Scientist: The target is UPF0235 protein F2P47_03105, from Alphaproteobacteria: MSSLPLRKLPDGVAVTIRVTPKGGADRIDGLGADAEGRSFLKLRVKDVPEKGKANAAVIKLLAKAWGFPPSAVEIAAGDTGRVKTVVLRGEGRYERLEAWFGALPE

The starting minibinder is: DFKFESRREEDVQDLVLDLIELAPPGRWGRAARRVVRAARAMRVSRRRVLAVARYAAREFVKDPRLKALLLRDFEEALREIYSQ

Folding the sequences together gives this model.
């Protein structure tokens, strides 16, 4: 079984996601893993990959799903490709997302 | 304009994008056959698999020579696998 795509930070939590831009819908698809077993949260968005549009859609989607304002959700700079790191700052954020992932349908 | 007709076609897109990102172009023939076999197992029609592959090539492969190579490899894989 893969571990959750979460990493506890001193002041928050980091989440590994995979984003399919031009994917036909703005939707969270569930957990996935790469060939080495490293897990990620799968997302798709309608928007193009360029000019921050896919990232804005990702932020909106995750903020709504997790119950936070969009300003609380940050995509780490320097990420390339479809796999990205998302940071959620604040006390108790790791535990909250751990519970959220635990409630995902199998 | 292109539209996905099912969740299964969205899954095919994900497989094509994995191919583009993870396989070198010289391995795209083998990788395309794996994608086409998976799509057939999901009961996606030959024509829709090609439509998804063309869409992915258009949106994610900028080099026209690599785009043509990708589509050739998919067309060959489709002929081979859907003719069985």
């Amino acid at each position: 079984m893969s571990s959750l795509p979460l990493r506890k930070l001193p002041d928050g939590v980091a989440v590994t996601i995979r984003v399919t831009p031009k994917g036909g819908a703005d939707r969270i698809d569930g957990l996935g893993a790469d060939a080495e077993g490293r897990s990620f949260l799968k997302l798709r968005v309608k928007d193009v990959p360029e000019k921050g549009k896919a990232n804005a859609a990702v932020i909106k989607l995750l903020a709504k799903a997790w119950g936070f304002p969009p300003s609380a959700v940050e995509i780490a700079a320097g990420d390339t490709g479809r796999v990205k790191t998302v940071v959620l700052r604040g006390e108790g954020r790791y535990e909250r997302l751990e519970a959220w992932f635990g409630a995902l349908p199998e | 304009d292109f539209k996905f007709e099912s969740r299964r076609e969205e899954d095919v897109q994900d497989l094509v994008l994995d191919l583009i990102e993870l396989a070198p172009p010289g391995r795209w023939g083998r990788a395309a056959r794996r994608v086409v076999r998976a799509a057939r197992a999901m009961r996606v029609s030959r024509r829709r698999v090609l439509a998804v592959a063309r869409y992915a090539a258009r949106e994610f492969v900028k080099d026209p020579r690599l785009k043509a190579l990708l589509l050739r490899d998919f067309e060959e894989a489709l002929r081979e696998i859907y003719s069985q």

Colleague: Every structure and binding effect here is a computer prediction rather than a measurement.

Scientist: The first step makes L15Y in binder helix 1 and I81V in helix 4. Neither original residue keeps contact with the target. What happens?

Colleague: The pair is predicted to be harmful. Neither replacement engages the target, though binder E10 gains a backbone hydrogen bond to target R44. The contacts don't explain the setback.

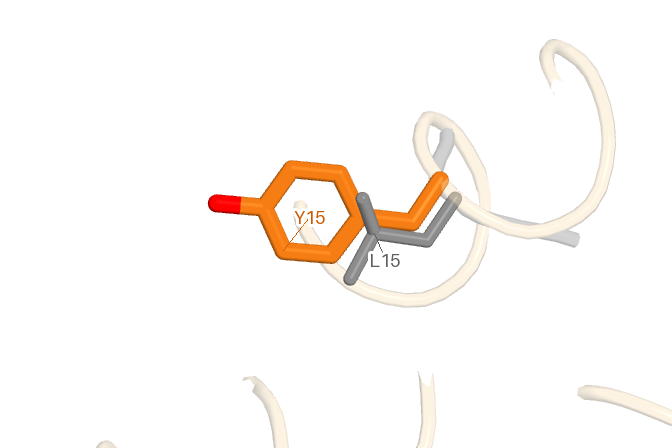
Binder swap L15Y, old side chain gray and new orange, with no target residue (blue in close-ups) near enough to draw. Here and below, any dashes link polar atoms that lie close in one sampled model; only those that persist from model to model count as bonds in the text.

Scientist: What about L15Y with F60L? Binder F60, in helix 3, rests against target loop residues P21 and K22.

Colleague: That is expected to hurt. No reliable bound arrangement emerges, and the two effects can't be separated here.

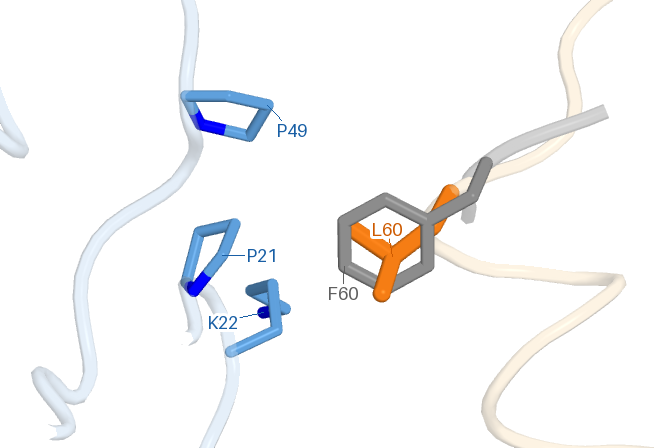
Binder swap F60L beside target P21, K22 and P49.

Scientist: Suppose F60L comes with M42L instead, at a helix 2 position without lasting target contact?

Colleague: Binding is predicted to be strongly impaired, and the binder's placement is again uncertain. M42 may matter to the binder's own packing.

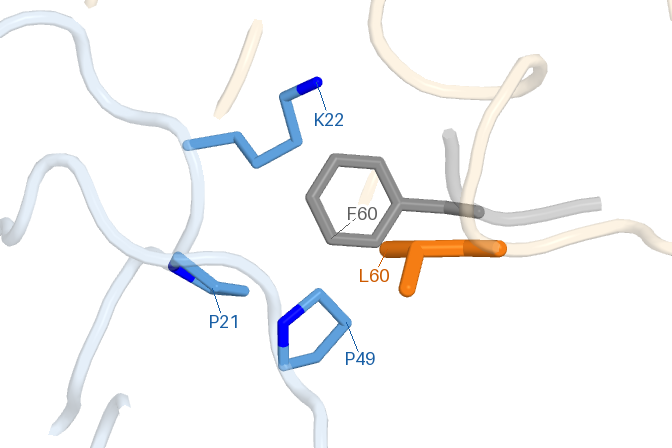
Binder swap F60L near target P21, K22 and P49.

Scientist: And F60M, changing that same contact, with E76R in helix 4, off the interface?

Colleague: This design is less likely to bind, by the model, and has no dependable pose. Flexible methionine might replace the ring poorly, or the charge reversal might be responsible.

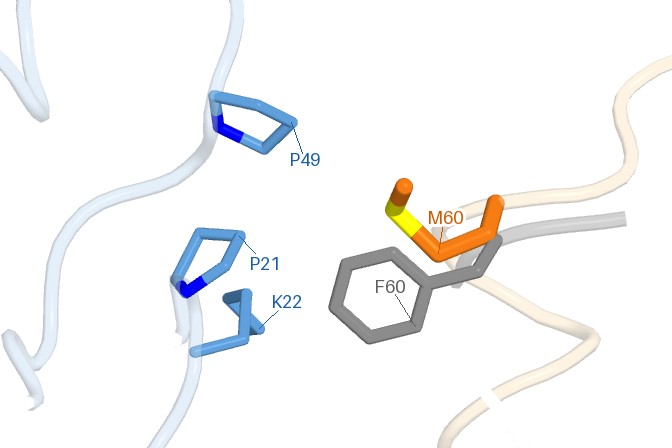
Binder swap F60M with target P21, K22 and P49.

Scientist: What does F60L do alone, replacing the ring against target P21 and K22?

Colleague: It is predicted to be deleterious, so the starting design remains the incumbent. Leucine touches target P49 instead, while binder Q13 gains packing against target T20. Leaving P21 and K22 probably costs more than those contacts repay.

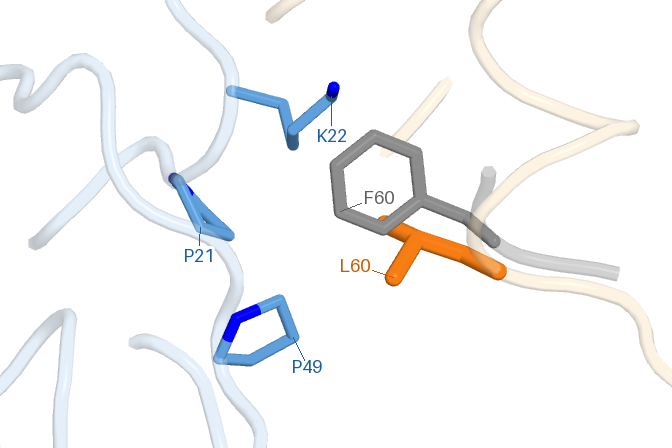
Binder swap F60L alongside target P21, K22 and P49.

Scientist: Next is R7V in helix 1. Binder R7 forms a salt bridge with target D29 but lies against the similarly charged target R27.

Colleague: The swap is expected to hurt badly, and the binder can't be placed with confidence. Valine removes the repulsion, but arginine's reach and salt bridge may matter more.

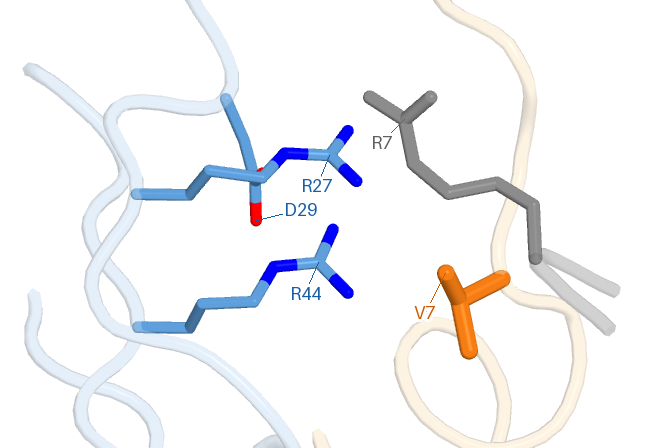
Binder swap R7V with target R27, D29 and R44.

Scientist: How about D14W and D18Y in helix 1? Binder D14 pairs with target R18 and R44 and hydrogen-bonds to T20, while binder D18 pairs with target R82.

Colleague: Together they are predicted to be very harmful, leaving no trustworthy complex. Bulky, neutral rings presumably serve this arginine-rich surface less well than carboxylates.

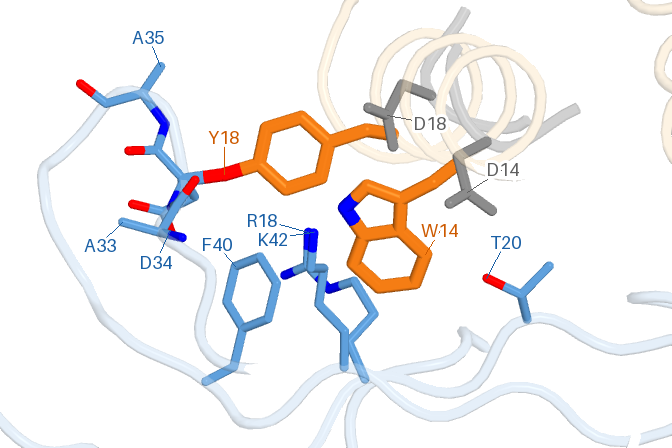
Binder swaps D14W and D18Y, with target residues including R18 and T20.

Scientist: Then A56V in helix 3 and D73S in helix 4? Neither original residue steadily touches the target.

Colleague: These are predicted to be beneficial, and both enter the incumbent. They stay off the interface, but binder Q13 now packs against target T20, and binder D14 gains a salt bridge to target R82. One or both may subtly adjust how the helices sit.

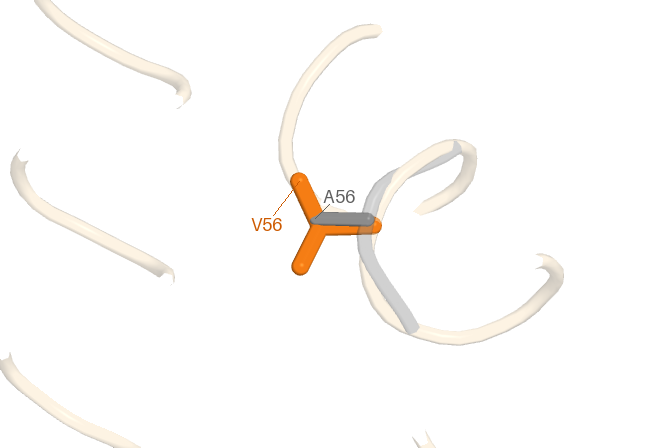
Binder swap A56V, with no target residue near enough to show.

Scientist: What of L17E and D18Q in helix 1? Binder L17 leans on target R82, and binder D18 now pairs with target R18 and R82.

Colleague: The model makes this design much less likely to bind and gives it no convincing pose. A new acid next door apparently can't make up for removing both leucine's packing and aspartate's charge.

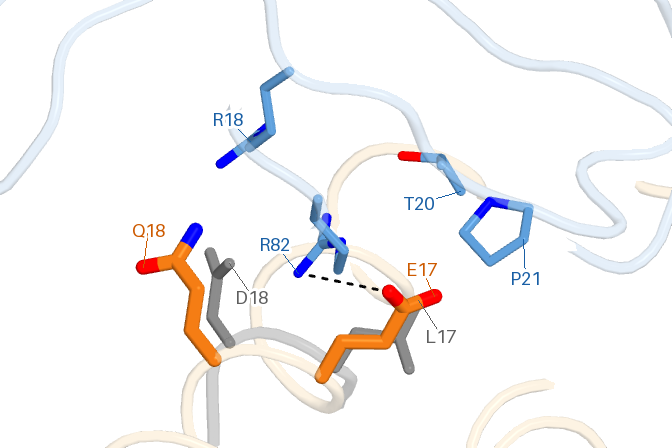
Binder swaps L17E and D18Q with target R18, T20, P21 and R82.

Scientist: Now F60L on this incumbent, where the ring still meets target P21 and K22?

Colleague: Here it is predicted to improve binding, and it is kept. Leucine holds target P21 and K22 while adding P49. Binder Q13 gains a hydrogen bond to the P21 backbone, and binder Y55 packs against K22. Since the same swap was unfavorable before A56V and D73S, perhaps V56, a helical turn away, positions leucine differently.

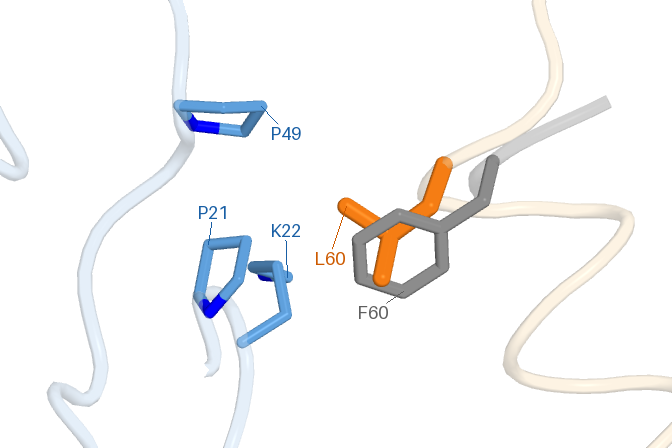
Binder swap F60L amid target P21, K22 and P49.

Scientist: The next step combines F4R and E59I. Binder F4, in a loop, lies on target G23 and G24. Binder E59, in helix 3, packs against target K22 and forms a salt bridge with it.

Colleague: That is predicted to be highly deleterious, with no credible placement. Glycines expose backbone that suits a flat ring, and isoleucine can't pair with lysine's charge, so either swap could be to blame.

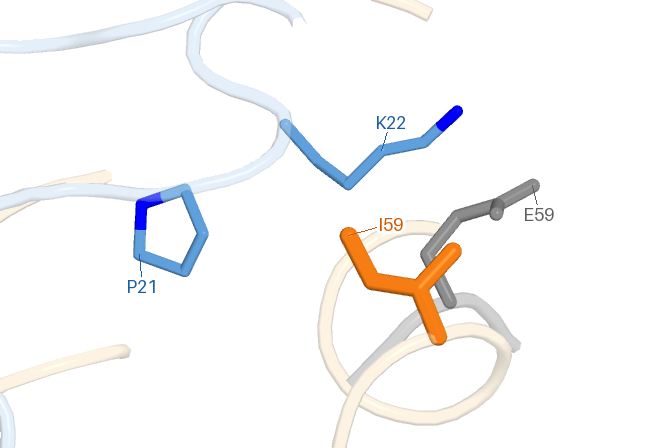
Binder swap E59I laid onto the earlier design's pose, with target P21 and K22.

Scientist: And E5R in a binder loop with V36A in helix 2? Neither position has a persistent target contact.

Colleague: They are expected to help, and both are carried forward. The new residues make no steady contact either, so the interface offers no explanation.

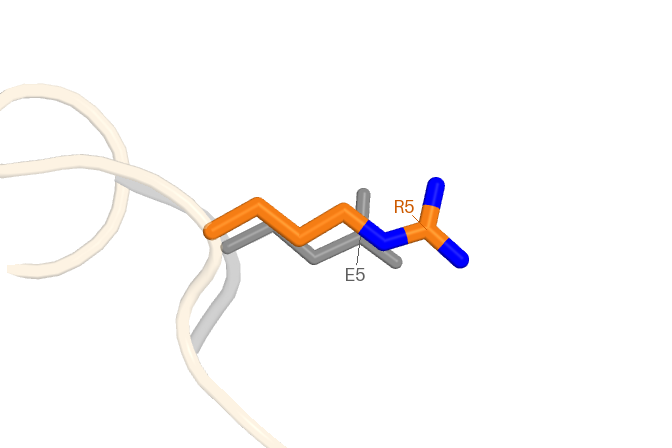
Binder swap E5R, with no target residue within drawing range.

Scientist: What if L60F restores the ring where leucine touches target P21, K22 and P49?

Colleague: The reversal is predicted to impair binding. Phenylalanine keeps P21 and K22 but loses P49. Also gone are binder Q13's bond to the P21 backbone, binder Y55's packing on K22, and a salt bridge from binder K62 to target E50. Binder E21 gains packing against target R82, but the larger ring seems to fit this version less snugly.

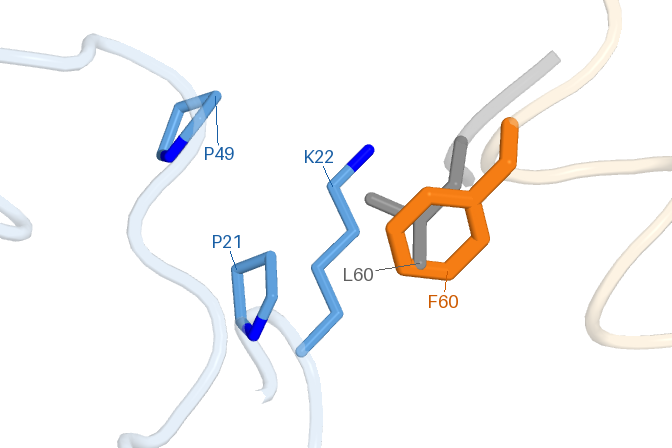
Binder swap L60F beside target P21, K22 and P49.

Scientist: How do I20L in helix 1 and L66K in helix 4 fare? Both binder positions lack stable target contacts.

Colleague: They are predicted to be neutral, so the incumbent stands. Neither new residue engages the target. Binder D14 adds packing on target R18 and a salt bridge to target R82, which binder E21 also packs against. Extra contacts need not mean better predicted binding.

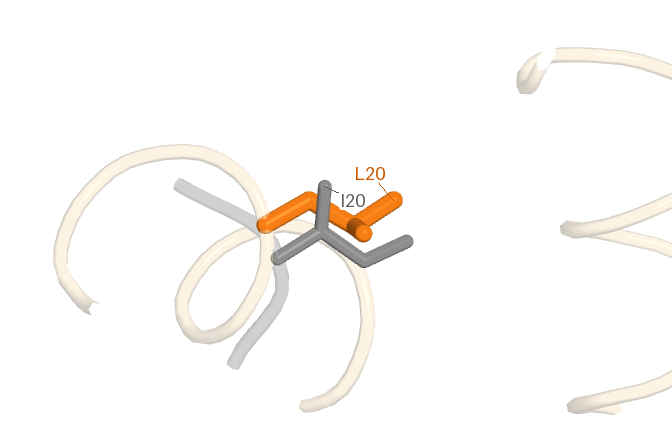
Binder swap I20L, with no target residue close enough to appear.

Scientist: Consider E59D, which shortens the binder acid that packs and pairs with target K22.

Colleague: It is expected to hurt a great deal. Aspartate keeps both the packing and the salt bridge, so the contacts don't account for this. Its shorter reach or weaker preference for helices might.

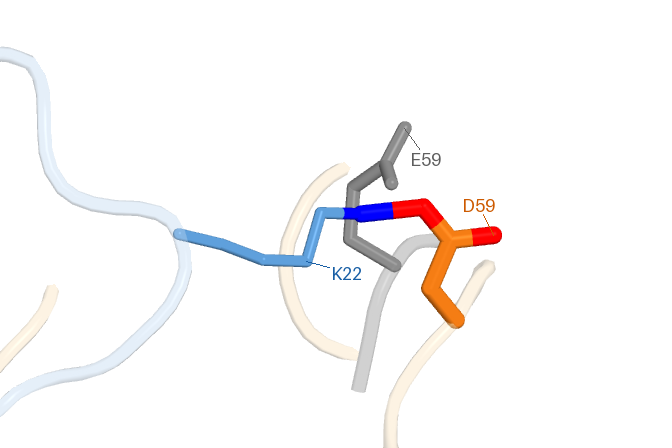
Binder swap E59D with target K22.

Scientist: What about Q13F with L60F? Binder Q13, in helix 1, touches target T20 and hydrogen-bonds to R44 and the backbone of P21 and K22. Binder L60 meets target P21, K22 and P49.

Colleague: The combination is predicted to be severely harmful. F13 lies against target T20 and K22 without hydrogen bonds, and F60 misses P49. Binder D14 also loses its bond to target T20, and binder K62 its bridge to target E50. L60F alone costs less, suggesting that glutamine's polar network matters.

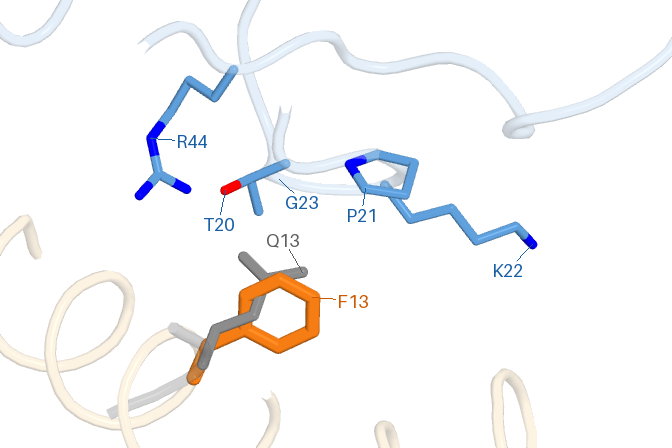
Binder swap Q13F with target T20, P21, K22, G23 and R44.

Scientist: And D18Y with L60Y? Binder D18 pairs with target R82, while binder L60 sits against target P21, K22 and P49.

Colleague: Binding becomes far less likely, by the model, with no well-defined complex. Tyrosine removes the charge at 18 and may crowd the loops near 60, though neither effect is isolated.

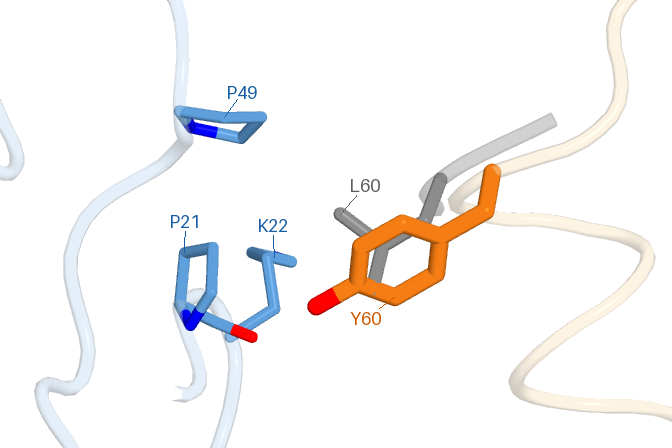
Binder swap L60Y near target P21, K22 and P49.

Scientist: Which design is best overall?

Colleague: The one carrying E5R, V36A, A56V, F60L and D73S. It has a confidently modelled interface and is predicted to be far more likely to bind than the start: DFKFRSRREEDVQDLVLDLIELAPPGRWGRAARRVARAARAMRVSRRRVLAVARYVARELVKDPRLKALLLRSFEEALREIYSQ

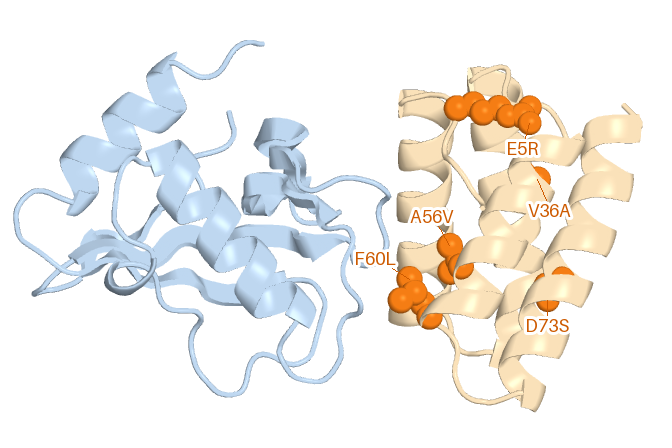
The final complex, target pale blue and binder pale orange, with side chains changed from the start as orange spheres.

Scientist: So what does this target want from a binder?

Colleague: The predictions favor an acidic helix 1 facing its arginines: binder E10 with target R27, binder D14 with target R18 and R44, and binder D18 and E21 with target R82, where binder L17 adds nonpolar packing. They also favor keeping binder R7, despite the like charge nearby, and Q13 for its hydrogen bonds to the target backbone.

Around the target's loops, the preferred binder lays the F4 ring on the glycines, sets Y55 and a full-length glutamate at 59 against target K22, and pairs K62 with target E50. Leucine is favored at binder position 60, but only in the designs carrying A56V and D73S, so positions off the interface matter too. The predictions argue against shortening E59, neutralizing the interface acids, or putting aromatic bulk where the binder makes salt bridges and hydrogen bonds.